A protein surface that mixes acidic, basic and nonpolar side chains poses a difficult problem in recognition. A partner must cover the nonpolar patches while replacing the water it strips from the charged groups beside them. The target here, a bacterial DUF6984 domain-containing protein, presented such a surface across its strands and adjoining loops, and the binder was an antibody Fv.

Target sequence: MIRLQPLPIYREPAAHERKLMDLLVAPDFPGVEQIREQLRSCNVREIDDEGSLGLQIQSAVTASVITRVPVELYAPDMDGFDVHVLLHVVDGICQEIEIYKDAPGPIRKLPERWNYFVPSSGGSNP

Starting Fv: VH: EVQLVQSGAEVKKPGESLKISCKGSGYDFTDYSIGWVRQMPGKGLEWMGIIFIFGGATRYSPSFQGQVTISADKSITTAYLQWSSLKASDTAMYYCARFNDGLASHFYDLWGQGTLVTVSS VL: DIVMTQTPLSSPVTLGQPASISCRSSQSLVSRKRPARLSWLQQRPGQPPRLLIYEPSTRASGVPDRFSGSGAGTDFTLKISRVEAEDVGVYYCMQTLESPSTFGGGTKVEIK

All structures and changes in binding described here were predicted by computation, and none was observed in an experiment. Binder residues are marked heavy or light and numbered sequentially along each chain, without an antibody numbering scheme. Each mutant was made from, and compared with, the best design so far, called the reference.

With heavy T30V, the binder was predicted to rank below the starting reference. Heavy Thr30, in CDR-H1, had only grazed target Gln56, and the mutant could not be placed reliably on the target. Valine replaces a hydroxyl with a methyl group, but so marginal a contact did not explain the loss.

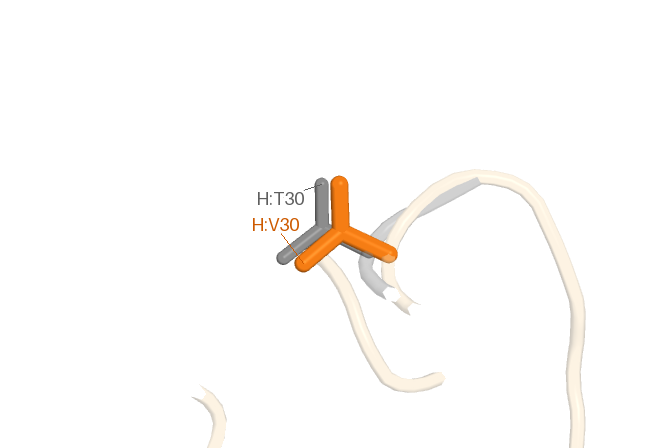
The heavy T30V site, with no target residue near enough to draw; close-ups show the old side chain in gray, the new one in orange and target residues in blue. Only one of the repeated predictions is pictured each time, with dashes for its possible hydrogen bonds; a bond that most other predictions lack is treated as absent in the text.

The light S31R mutant was predicted to associate far less readily than the reference. Light Ser31, in CDR-L1, had lain at the fringe of target Arg68, Val69, His88 and Glu98, and no dependable complex emerged with arginine. The mutation put another long cation directly before light Arg32, Lys33 and Arg34, which may have overloaded this version of the loop with bulk and charge.

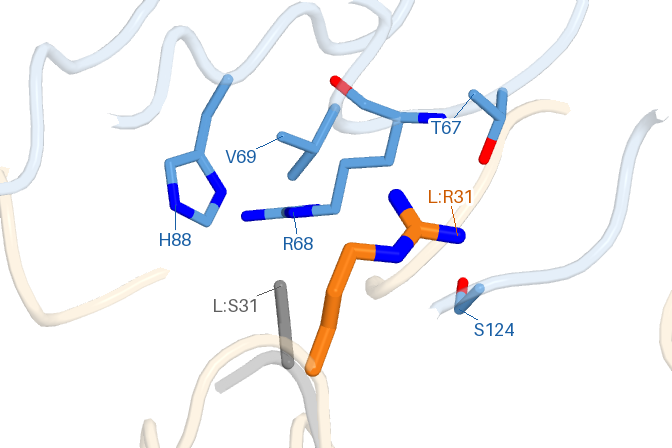
Light S31R, laid onto the earlier design's pose, near target Thr67, Arg68, Val69 and His88.

Together, heavy G55I and light T96D sharply reduced predicted binding. Heavy Gly55, in CDR-H2, had shared a main-chain hydrogen bond with target Ile57, while light Thr96, in CDR-L3, had brushed target Arg68. The mutant's binding geometry was uncertain. A branched residue might have strained the glycine-containing loop, or the aspartate might have been costly to desolvate, but neither mutation was tested alone.

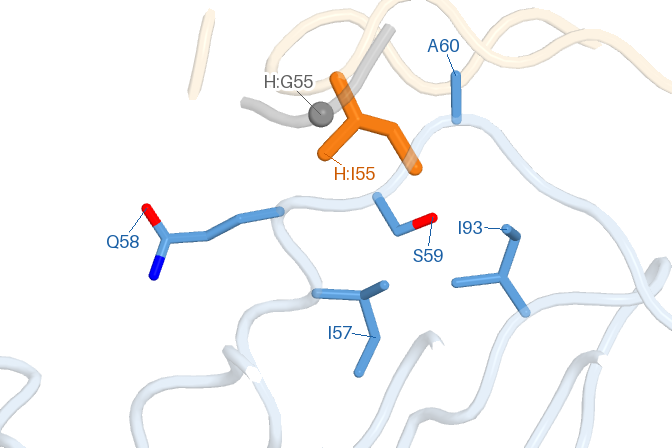
Heavy G55I beside target Ile57, Gln58, Ser59, Ala60 and Ile93.

With heavy H106N, the binder was expected to rank far above the reference. Histidine at this CDR-H3 position had hydrogen-bonded to target Arg68, and asparagine kept that bond. Elsewhere, heavy Phe99 came to rest against target Val90, and light Arg32 gained packing and a hydrogen bond with target Tyr100, while heavy Phe54 lost touch with target Ile57. The smaller amide plausibly satisfied the arginine while letting the surfaces settle together better. This mutant became the reference.

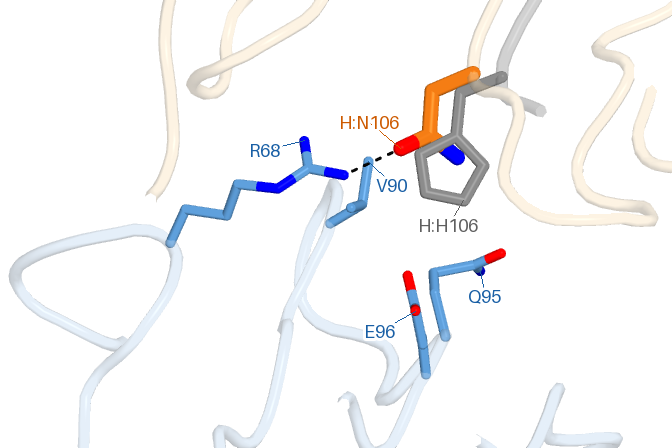
Heavy H106N with target Arg68, Val90, Gln95 and Glu96.

The heavy F52V mutant was modelled as associating far less readily than the new reference. The ring of heavy Phe52, in CDR-H2, had lain against target Asp91 and Ile93, and with valine no trustworthy arrangement was found. The short, branched side chain probably could not reach across the surface that the ring had covered.

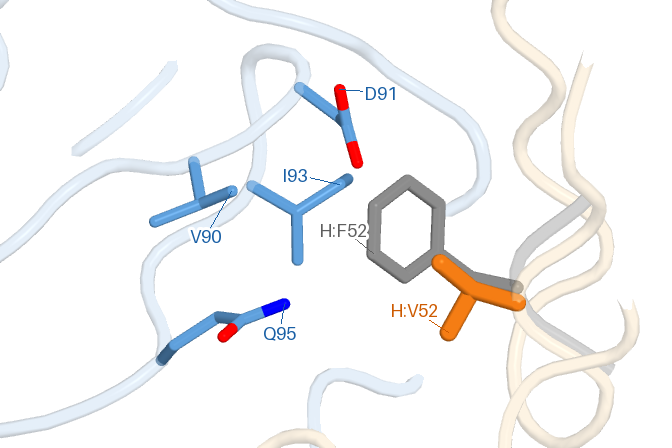
Heavy F52V facing target Val90, Asp91, Ile93 and Gln95.

In this binder, light R32G greatly strengthened predicted binding. Light Arg32, in CDR-L1, had formed a salt bridge with target Glu72, leaned on target Leu86 and Tyr100, and hydrogen-bonded to that tyrosine. Glycine merely skimmed target Leu86, Glu98 and Tyr100, so the contacts did not account for the gain. The arginine may have cost more in crowding and desolvation than it repaid, or glycine may have allowed a better backbone conformation. The mutation was carried forward with heavy H106N.

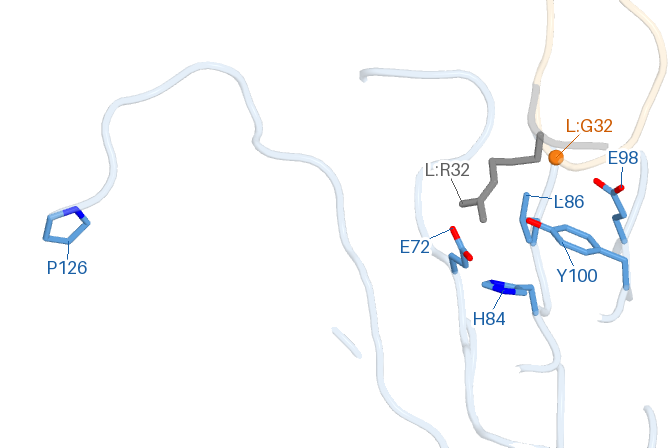
Light R32G among target Glu72, Leu86, Glu98 and Tyr100.

With light R34H, the binder was predicted to rank alongside the reference, which was retained. Light Arg34, also in CDR-L1, had made salt bridges to target Asp48, Glu96 and Glu98 and a hydrogen bond to target Ser52. Histidine lay against both glutamates and hydrogen-bonded to Glu96. Target Gln95 meanwhile exchanged its packing with heavy Asp101 for a hydrogen bond to the backbone of heavy Gly102. A compact polar ring apparently served this acidic patch adequately without salt bridges.

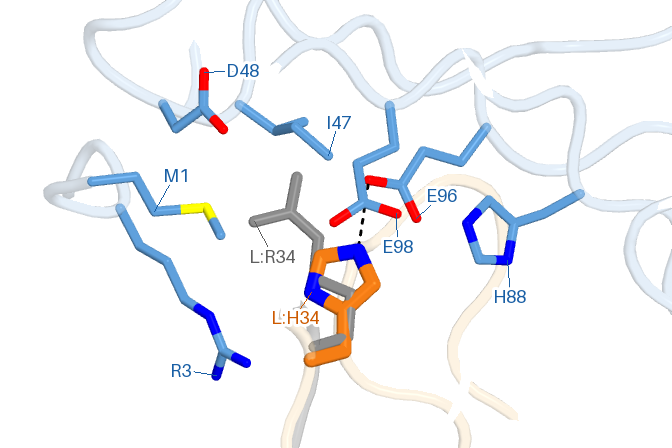
Light R34H near target Asp48, His88, Glu96 and Glu98.

The light P35G mutant was expected to associate about as readily as the reference, and it was not kept. Neither residue at this CDR-L1 position held a steady contact with the target. Target Gln95 again traded heavy Asp101 for heavy Gly102, and heavy Gly55 recovered its main-chain bond to target Ile57. The rigidity of proline seemed to matter little here.

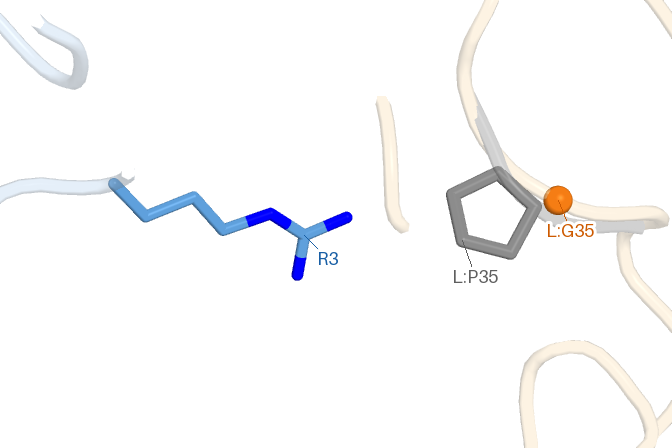
Light P35G with target Arg3.

Light R34Y reduced computed binding. Like histidine, tyrosine gave up the arginine's salt bridges, hydrogen-bonded to target Glu96 and rested against target Glu96 and Glu98. The exchange at target Gln95 recurred, heavy Leu103 met target Ile47, and the backbone of heavy Ala104 bonded to target Arg68. These contacts did not show why tyrosine fared worse than histidine, although its larger ring, which cannot take a positive charge, may have suited the carboxylates less well.

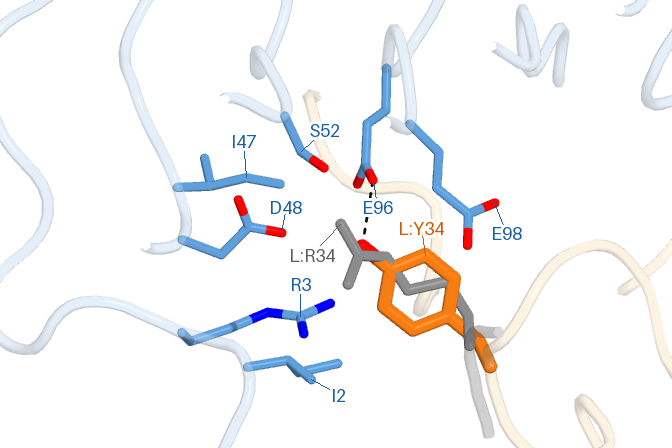
Light R34Y beside target Asp48, Ser52, Glu96 and Glu98.

With heavy A57E and heavy G102W, the binder fell far below the reference in the predicted ranking. Heavy Ala57, in CDR-H2, had nestled against target Ala60 and Ile93, and heavy Gly102, in CDR-H3, had just reached target Leu7, Arg45 and Ile47. The mutant had no well-defined placement. A carboxylate on a nonpolar patch and an indole in place of a hydrogen were both plausible liabilities, but their effects could not be separated.

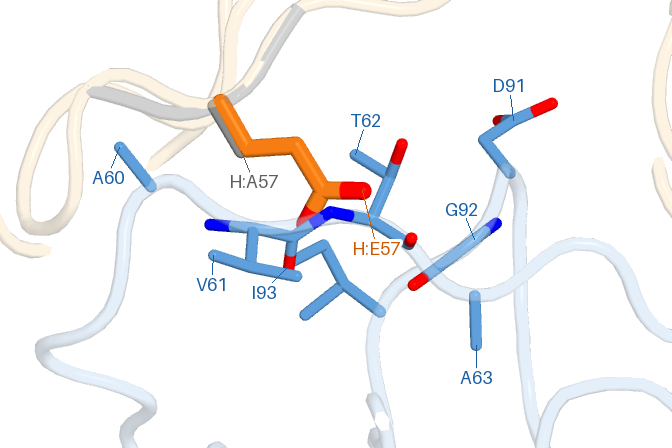
Heavy A57E, laid onto the earlier design's pose, near target Ala60, Asp91 and Ile93.

The heavy F54N mutant was predicted to associate about as readily as the reference, which stayed in place. Heavy Phe54, in CDR-H2, had rested on target Gln56 and Gln58. Asparagine instead hydrogen-bonded to the backbone of target Ile57, while heavy Ala57 lost its packing against target Ile93. The polar bond may have roughly offset the lost surface contact.

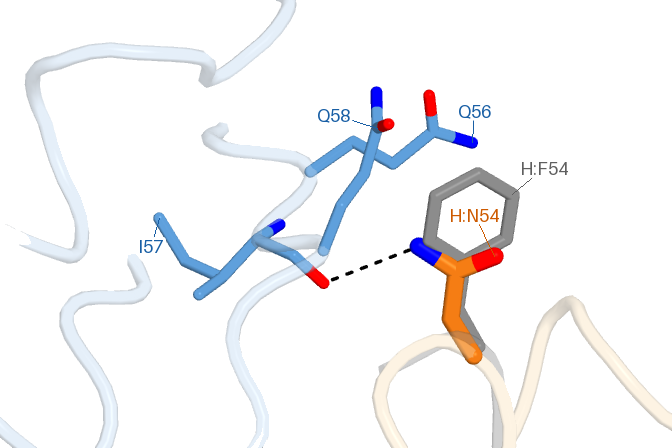
Heavy F54N alongside target Gln56, Ile57 and Gln58.

In this binder, light G32A severely weakened modelled binding. Alanine, like glycine, made only glancing contacts, now with target Leu86, His88 and Glu98, but the Fv shifted on the target. Light Glu98 lost its hydrogen bond and packing with target Thr67, and heavy Asp101 parted from target Gln95. Since both alanine and arginine were inferior to glycine, the loop probably needed either the clearance or the backbone freedom of a residue without a side chain.

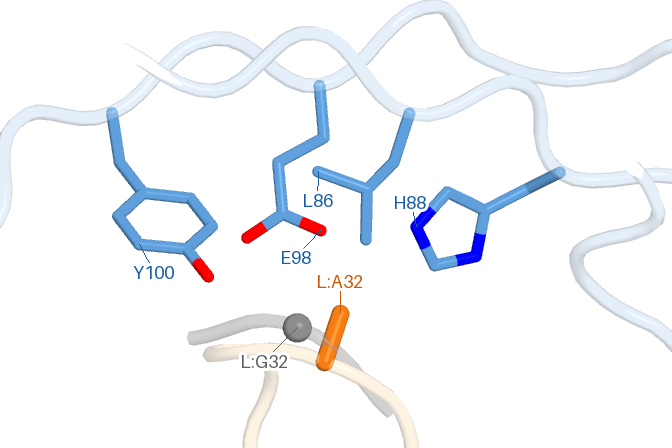
Light G32A among target Leu86, His88, Glu98 and Tyr100.

With light R34L, the binder was computed to rank far below the reference. Leucine lay against target His88 and Glu98 but replaced none of the arginine's salt bridges or hydrogen bonding. Light Arg37 also pressed against target Arg68 and approached the like charge of target Arg3. Covering carboxylates without offering them a donor is costly, which could explain why leucine was the poorest residue tried here.

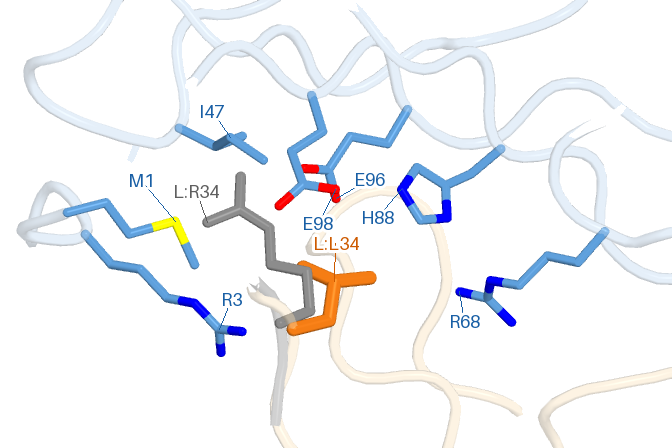
Light R34L near target Arg3, Arg68, His88, Glu96 and Glu98.

The heavy F54W mutant was expected to associate about as readily as the reference and did not replace it. Tryptophan covered target Gln56 and Gln58 just as phenylalanine had, and the larger ring found no additional partner.

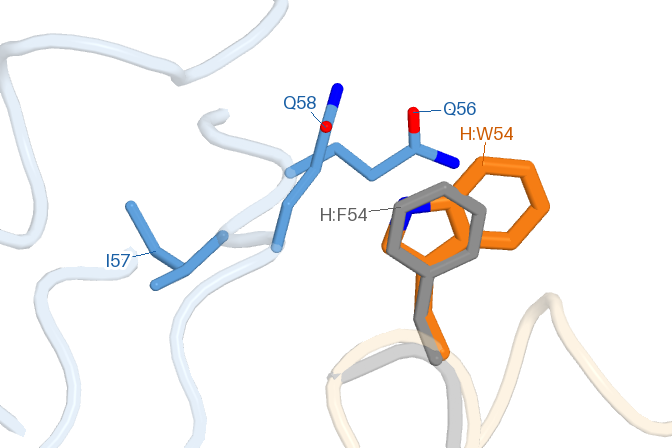
Heavy F54W beside target Gln56, Ile57 and Gln58.

Heavy F54V left predicted binding essentially unaltered, and the reference stood. Valine kept the contacts with target Gln56 and Gln58. The same substitution had been very damaging at heavy position 52, so these nearby phenylalanines appeared to bear quite different shares of the interface.

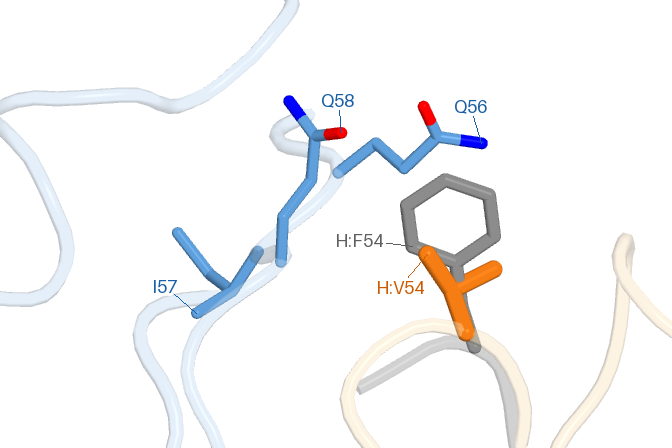
Heavy F54V with target Gln56, Ile57 and Gln58.

With heavy L103T and light S31R, the binder was predicted to rank above the reference, and both mutations were kept. Light Ser31 had by now been hydrogen-bonding to target Arg68, whereas arginine lay along target Val69 and formed a salt bridge with target Glu72. In CDR-H3, heavy Leu103 had grazed target Arg3, while threonine lightly touched target Leu7, Arg45, Ile47, Gln95 and Glu96. Around it, the backbones of heavy Asp101 and Gly102 gained hydrogen bonds to target Arg45 and Gln95, respectively. Heavy Ala104 met target Arg3, and heavy Asp101 gave up its packing against target Gln95.

Light S31R alone had been strongly unfavorable in the starting design, where light Arg32 already engaged target Glu72. Removing that arginine may have freed both space and a charge partner. Heavy H106N and L103T also distinguished the two cases, however, so neither this explanation nor the share of each new mutation was established.

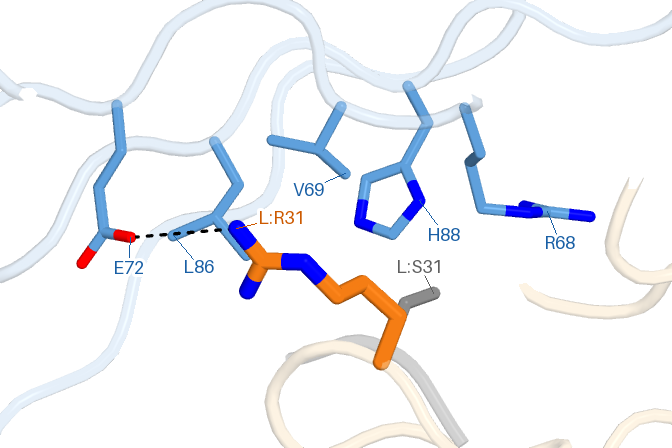
Light S31R among target Arg68, Val69, Glu72, Leu86 and His88.

This mutant was the best of the series. It carried heavy L103T and H106N with light S31R and R32G, had a confidently modelled interface, and was predicted to bind far better than the start.

Final Fv: VH: EVQLVQSGAEVKKPGESLKISCKGSGYDFTDYSIGWVRQMPGKGLEWMGIIFIFGGATRYSPSFQGQVTISADKSITTAYLQWSSLKASDTAMYYCARFNDGTASNFYDLWGQGTLVTVSS VL: DIVMTQTPLSSPVTLGQPASISCRSSQSLVRGKRPARLSWLQQRPGQPPRLLIYEPSTRASGVPDRFSGSGAGTDFTLKISRVEAEDVGVYYCMQTLESPSTFGGGTKVEIK

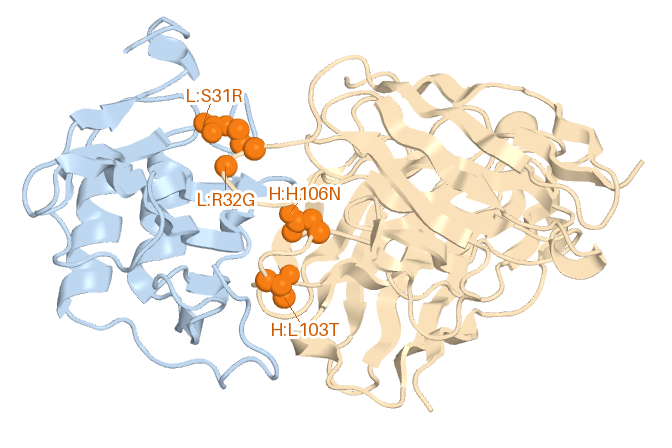
The whole final complex, with the target in pale blue, the binder in pale orange and the side chains that differ from the start as orange spheres.

Taken together, the predictions favored a binder that met the target's charges without crowding them. In CDR-L1, this meant glycine at light 32 and arginine or histidine at light 34, facing the acidic patch around target Glu96 and Glu98. Arginine at light 31 paired with target Glu72, but was favorable only in the company of the other retained mutations. Target Arg68 was better served by asparagine than by histidine at heavy 106, and was also held by the CDR-L3 backbone. The region around target Asp91 and Ile93 favored phenylalanine over valine at heavy 52, whereas heavy 54 accepted aromatic, aliphatic and polar residues alike.

The predictions argued against even a methyl group at light 32, against tyrosine and especially leucine at light 34, and against valine at heavy 30. On the weaker evidence of paired mutations, they also counselled caution with bulk at heavy 55 and 102 and with acidic side chains at heavy 57 and light 96.